The binder covers a mixed surface on the endoribonuclease YbeY from Rhodobacterales: an exposed phenylalanine on a helix, a tryptophan on a nearby strand, and a border rich in acidic side chains. It is an 84-residue minibinder that starts out meeting this surface mostly through its third helix.

Target sequence: MKQVEIIFEDDRWASINFEHMVTKVFNQTLDQLGYSKSDYFVSVLACNDKKMRKLNLTFRNKDASTNVLSWPSRDRLSSTEGGNPKPLEQQVDAELGDIALAYETCREEATQSKTNFTFHVQHLIVHGILHLLGYDHASDSDATLMEDLERQILGNLGVNAHNQL

Starting binder sequence: MSEEEERRIVERAKGMDEEELERFIAELKARLRDLRERFPNSRPYVYTGGETVGKEGEELRRLSRLLYLVEKILIRQRQRERRA

Predicted complex (target, then binder):
């Protein structure tokens, strides 16, 4: 059974083998946290700045594009700062939620930071999935926890924040 | 709104045509705007992935999720029509 759904709203995403990339990131993220990937599902909208601007206005009241939005299916936030989110339960958490990515904003960010585009996109997907799982960065301790996980997951995928090779 | 009620609403939306979906989306957007105005201190959860503040934050999360699921139905419908 397919655990990753991709809705393409911009054809430029196809040039980077996007579905394979998202599937790989999804699998590694769940593996890192000790979850069986076959039990969970995620949906990703691969769109552009025009669509994202509309979404961002609707959901965040900001008439501007952004790189990523996520809509968790349930509130999984920890009750304590720096604590882990509520653990997933197979029968109630099968659908994790939805993520949307905007092509031009992601491309511009990678260019500005001198980061490989596909590495930047993988980082944003990890970031989005961790938000669906209930990780946040509202406090310094929450941010440290989430950033440490992002680094570990990206490291196992062979992705570096700096393209120093 | 319960998880079962959400599922029922989503299933009903799947039977709507594009004009009906656009009207329904407009109704949901108006509800979301009204909820945000009544609870201005509730943080929007969407951009950071689910930060909620009490009961009102949960209502924002649920309504935002529902609205996006209906938006996805419209997106998929438009894509099918372009293929046909």

At the outset, binder L32, S64, L67 and Y68 gather around target F59, while binder Y45 and Y68 lie against target W71. Binder R65, K72 and R76 form salt bridges with the acidic border, among target E5, E95 and D98.

Every structure and binding outcome here comes from computation rather than experiment. Each design makes changes to the current lead, the best binder so far, and is compared with it.

## Design 1: positions 58, 64 and 68

The changes are E to Q at position 58, S to Y at position 64 and Y to F at position 68. Predicted affinity falls sharply. No reliable pose emerges, so the new contacts are unknown. A tyrosine replacing the small S64 might crowd target F59, but the three effects cannot be separated.

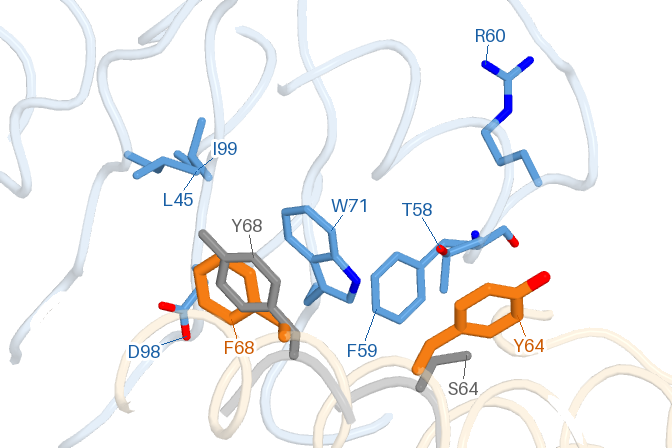
Y to F at position 68 and S to Y at position 64, overlaid on the earlier pose, with old side chains gray, new ones orange, and target residues including F59 and W71 blue. Dashes in these pictures mark polar contacts in a single prediction; some don't hold up in repeat predictions, and the text doesn't count them.

## Design 2: position 46

Changing V to A at position 46 leaves predicted affinity about level. The valine has no steady partner, whereas the alanine touches target F59 and W71, and binder P44 reaches target R60. These added contacts bring no clear benefit, and the valine stays.

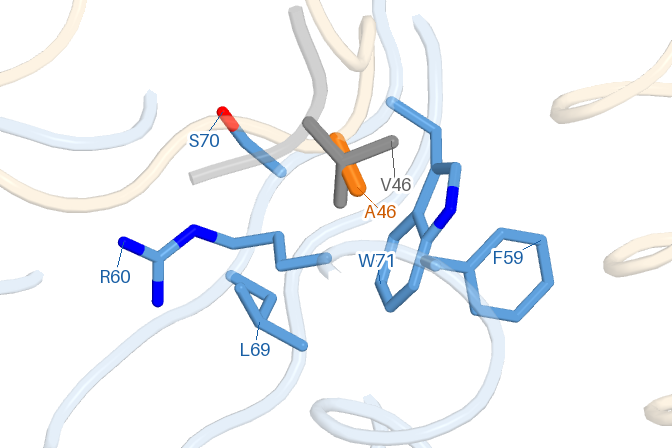
V to A at position 46, with target F59, R60 and W71.

## Design 3: position 61

The change of R to S at position 61 is computed to be unfavorable. The arginine hydrogen-bonds to the backbone of target P72 and S73 and lies along R74 and D75. Serine keeps none of this, probably because it is too short. New contacts from binder Y45 and Y47 apparently fail to compensate.

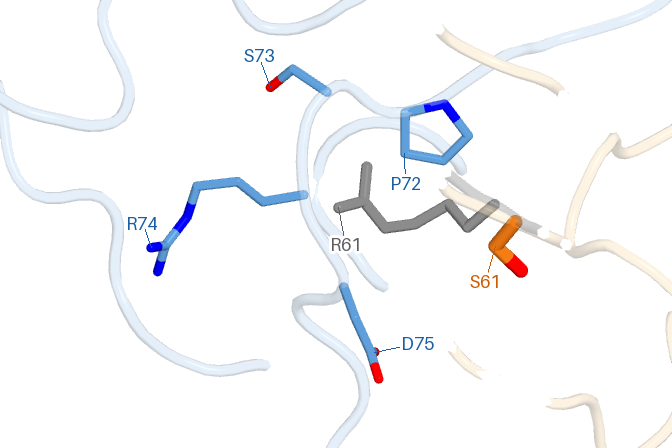
R to S at position 61, with target P72 through D75.

## Design 4: position 65

With R to Q at position 65, predicted affinity falls steeply. The arginine forms salt bridges with target E95 and D98, hydrogen-bonds to the W71 backbone and touches S73 and G97. The shorter, neutral glutamine keeps only the S73 contact, and seems to offer little in exchange for the rest.

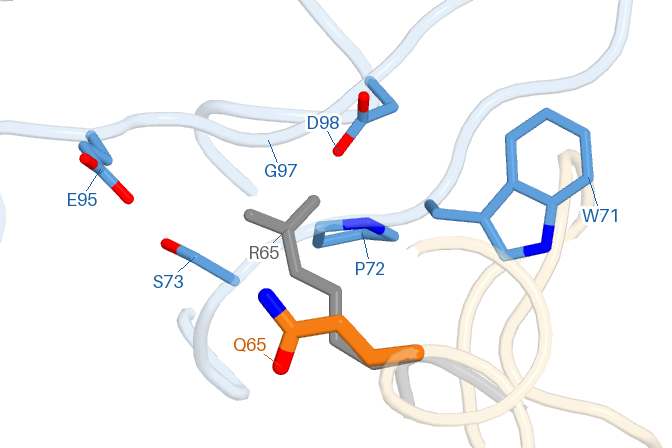
R to Q at position 65, with target S73, E95 and D98.

## Design 5: positions 47, 64 and 65

Together, Y to L at position 47, S to E at position 64 and R to E at position 65 are computed to be strongly unfavorable. The binder cannot be placed with confidence. Repulsion is a plausible cause, since an acid replaces the arginine that pairs with target E95 and D98, and another appears beside it.

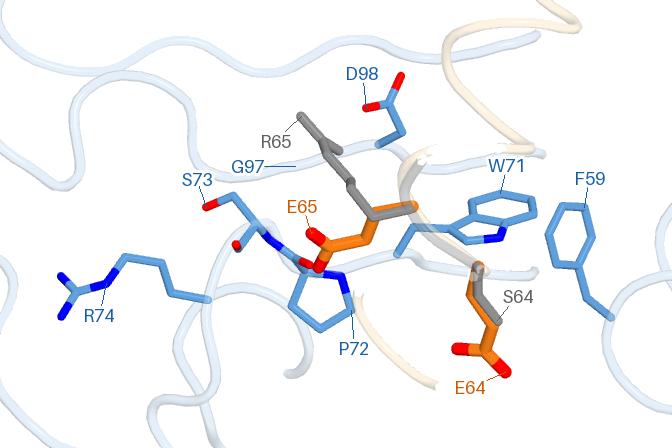
R to E at position 65 and S to E at position 64, overlaid on the earlier pose, with target F59, W71 and D98.

## Design 6: position 58

After E to D at position 58, predicted affinity is essentially unchanged. Either acid sits near target D75, so the like-charge pairing persists. Elsewhere, binder Y47 gains contacts with target S70, P72 and H131, while binder Y45 and R65 lose theirs with target W71. The starting binder remains the current lead.

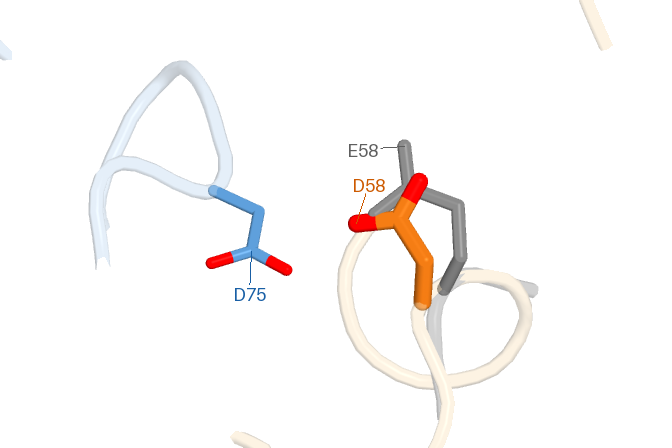
E to D at position 58, with target D75.

## Design 7: position 71

The change is E to M at position 71, and predicted affinity rises. This third-helix glutamate only grazes target K51, whereas methionine settles against target F59. A flexible, nonpolar side chain probably suits that aromatic ring better than a charged one. This design becomes the current lead.

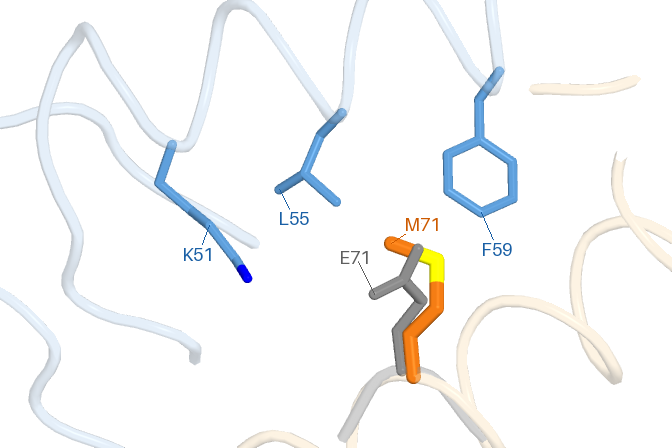
E to M at position 71, with target K51, L55 and F59.

## Design 8: position 49

Changing G to T at position 49 is computed to be roughly neutral. Unlike the glycine, the threonine engages the target, hydrogen-bonding to N67 and touching H127. Binder R76 meanwhile loses some contact with target E5. The change is not adopted here.

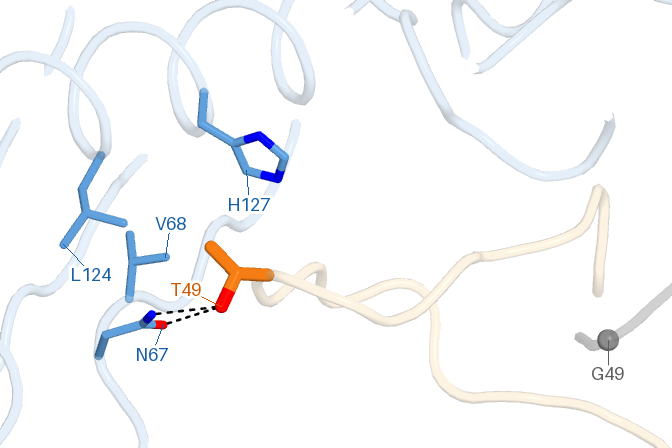
G to T at position 49, with the old binder overlaid on the new pose, near target N67 and H127.

## Design 9: positions 61, 72 and 75

This design combines R to N at position 61, K to R at position 72 and I to V at position 75. Predicted affinity falls by a wide margin, and no trustworthy pose results. In the current lead, R61 grips the target backbone, K72 pairs with target E5 and D98, and I75 rests on target E9, L45 and K51. Losing R61 may contribute, as in design 3, but the two conservative changes cannot be cleared.

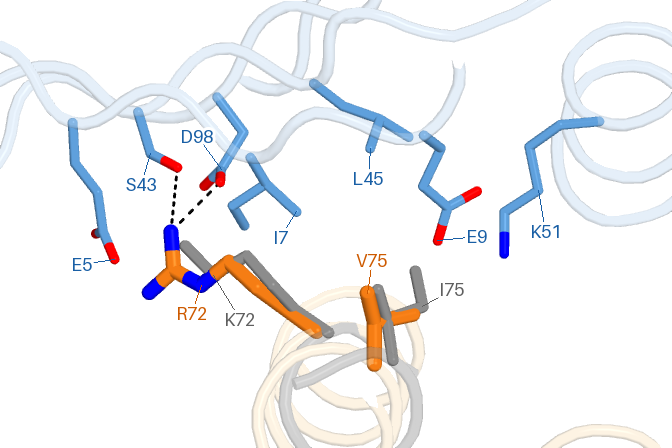
K to R at position 72 and I to V at position 75, with target E5, L45 and D98.

## Design 10: positions 7, 49 and 65

The combination of R to Y at position 7, G to T at position 49 and R to Y at position 65 is computed to be favorable. Position 7, in the first helix, has no steady target contact either way. T49 hydrogen-bonds to target N67 and touches L165, and binder Y47 gains target D136. Y65 gives up the arginine's salt bridges and keeps only target S73.

Glutamine keeps that same contact in design 4 and fares poorly, so the contacts at position 65 do not explain this result. Aromatic bulk or the accompanying changes may matter. All three changes join M71 in the new current lead.

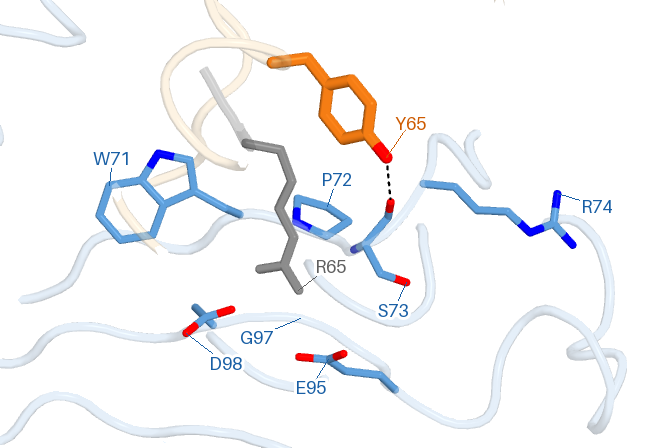
R to Y at position 65, with target S73, E95 and D98.

## Design 11: positions 48, 52 and 68

With T to G at position 48, T to Q at position 52 and Y to F at position 68, predicted affinity falls. F68 retains the tyrosine's partners and adds target L45 and L55. The binder's loop, however, loses the hydrogen bonds from T48 to the target V68 backbone and from T52 to target D136, making it the likelier source of the decline.

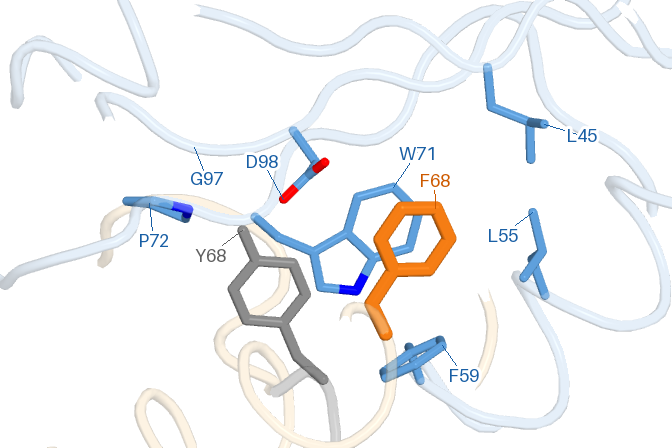
Y to F at position 68, with target L55, F59, W71 and D98.

## Design 12: positions 45, 52 and 68

Changing Y to F at position 45, T to S at position 52 and Y to S at position 68 is computed to be highly unfavorable. F45 adds target L77, but S52 loses the hydrogen bond to target D136. S68 hydrogen-bonds to target D98 and still touches W71, yet no longer reaches F59. Removing a ring that spans both target aromatics may be costly, though it is not tested alone.

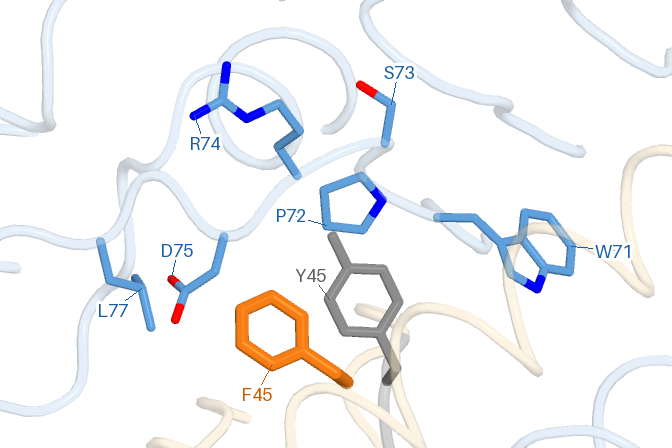
Y to F at position 45, with target P72, D75 and L77.

## Design 13: positions 52, 55 and 71

Here the changes are T to M at position 52, K to G at position 55 and M to Y at position 71. Predicted affinity falls. M52 loses target D136 and A138, and position 55 has no steady partner before or after. Y71 lies on target K51 and L55 instead of F59, perhaps because a rigid ring cannot bend as methionine does. Either loss could contribute.

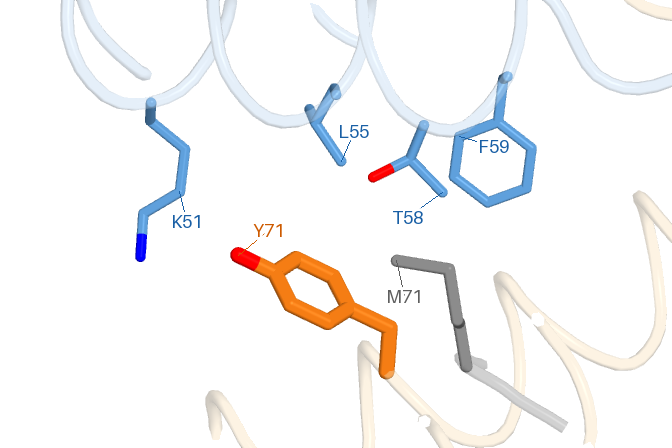
M to Y at position 71, with target K51, L55 and F59.

## Design 14: position 48

On its own, T to G at position 48 is computed to be unfavorable. Threonine leans on target R60 and hydrogen-bonds to the V68 backbone, whereas glycine merely brushes them and may also loosen the loop. This supports a role for the same change in design 11.

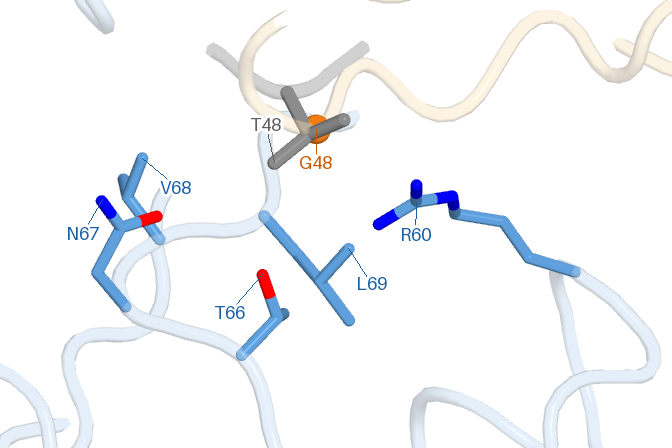
T to G at position 48, with target R60, V68 and L69.

## Design 15: positions 29, 46 and 64

After K to E at position 29, V to Q at position 46 and S to K at position 64, predicted affinity falls. E29, in the second helix, nearly leaves target T58, while K64 gains a hydrogen bond to the target F59 backbone. In the current lead, V46 now nestles among target R60, L69 and W71. The polar glutamine loses them, and binder Y47 loses its backbone pairing with target S70, suggesting a dislodged loop.

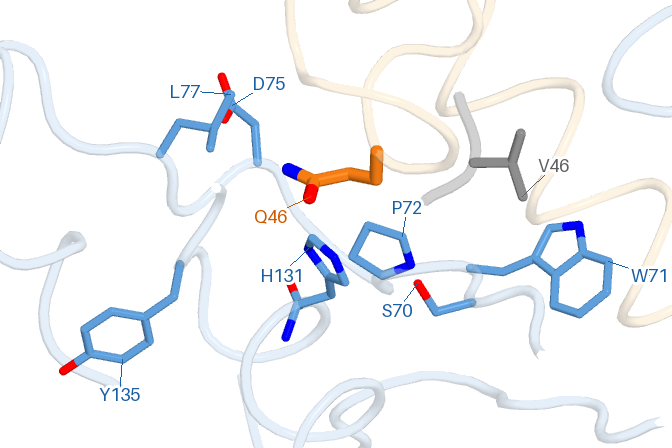
V to Q at position 46, with target S70, W71 and P72.

## Design 16: positions 36, 46 and 49

The set of R to E at position 36, V to I at position 46 and T to E at position 49 is computed to be very unfavorable. R36 hydrogen-bonds to the backbone of target T58 and F59. Glutamate cannot donate such bonds and turns to target N61. I46 keeps the valine's partners and adds target F59, while E49 still bonds to target N67 but trades L165 for L124 and H127. The lost arginine and the new charges are all plausible causes.

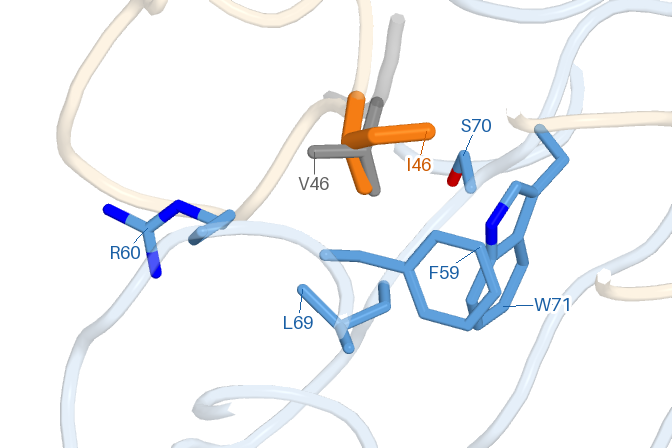
V to I at position 46, with target F59, R60, L69 and W71.

## Design 17: positions 44, 49 and 65

With P to M at position 44, T to I at position 49 and Y to S at position 65, predicted affinity falls sharply. M44 keeps target R60 but loses F59, and S65 lets go of target S73. I49 spreads onto target V68, L124 and H127, but lacks a hydroxyl to bond with N67. The extra nonpolar contact apparently cannot offset these combined losses.

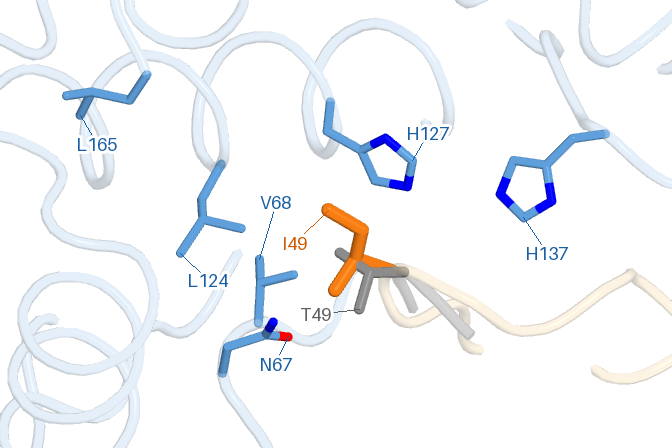
T to I at position 49, with target N67, V68, L124 and H127.

## What this target wants from a binder

Design 10 is the best overall, with predicted affinity far above that of the start. It carries M71 from design 7, together with Y7, T49 and Y65.

Final binder sequence: MSEEEEYRIVERAKGMDEEELERFIAELKARLRDLRERFPNSRPYVYTTGETVGKEGEELRRLSYLLYLVMKILIRQRQRERRA

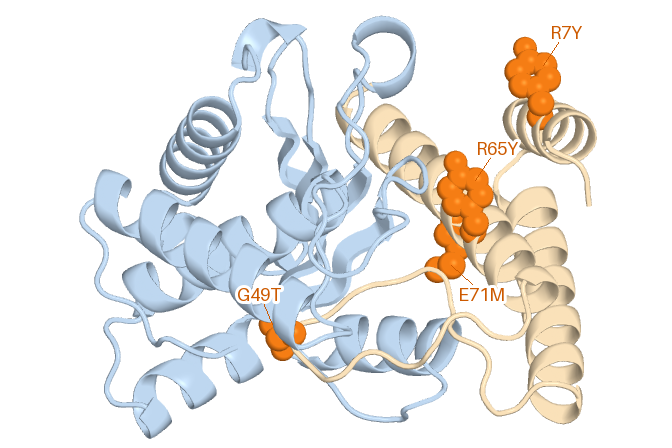
The final complex, with the target pale blue, the binder pale orange and side chains that differ from the start as orange spheres.

The predictions favor nonpolar cover over target F59 and W71. Binder P44, L67 and M71 meet the phenylalanine, V46 meets the tryptophan, and the aromatic Y68 spans both. Methionine at position 71 is the only change computed to be favorable by itself.

Around this center, they favor polar side chains of suitable reach. Threonine at binder position 48 is preferred to glycine, and arginine at 61 to serine. Combined changes suggest, less firmly, keeping binder T49 and T52 for hydrogen bonds to target N67 and D136, and binder R36 for the target backbone. Binder K72 and R76 supply positive charge opposite target D98 and E5. Position 65 appears to want a large residue, either arginine or, alongside its companion changes, tyrosine.

The predictions disfavor designs that shrink binder residue 65 or 68 to serine, strip hydrogen bonds from the loop, or put acids at positions 36 and 65, although most of that evidence comes from grouped changes. Added contacts alone are a poor guide, since several designs gain them without any rise in predicted affinity.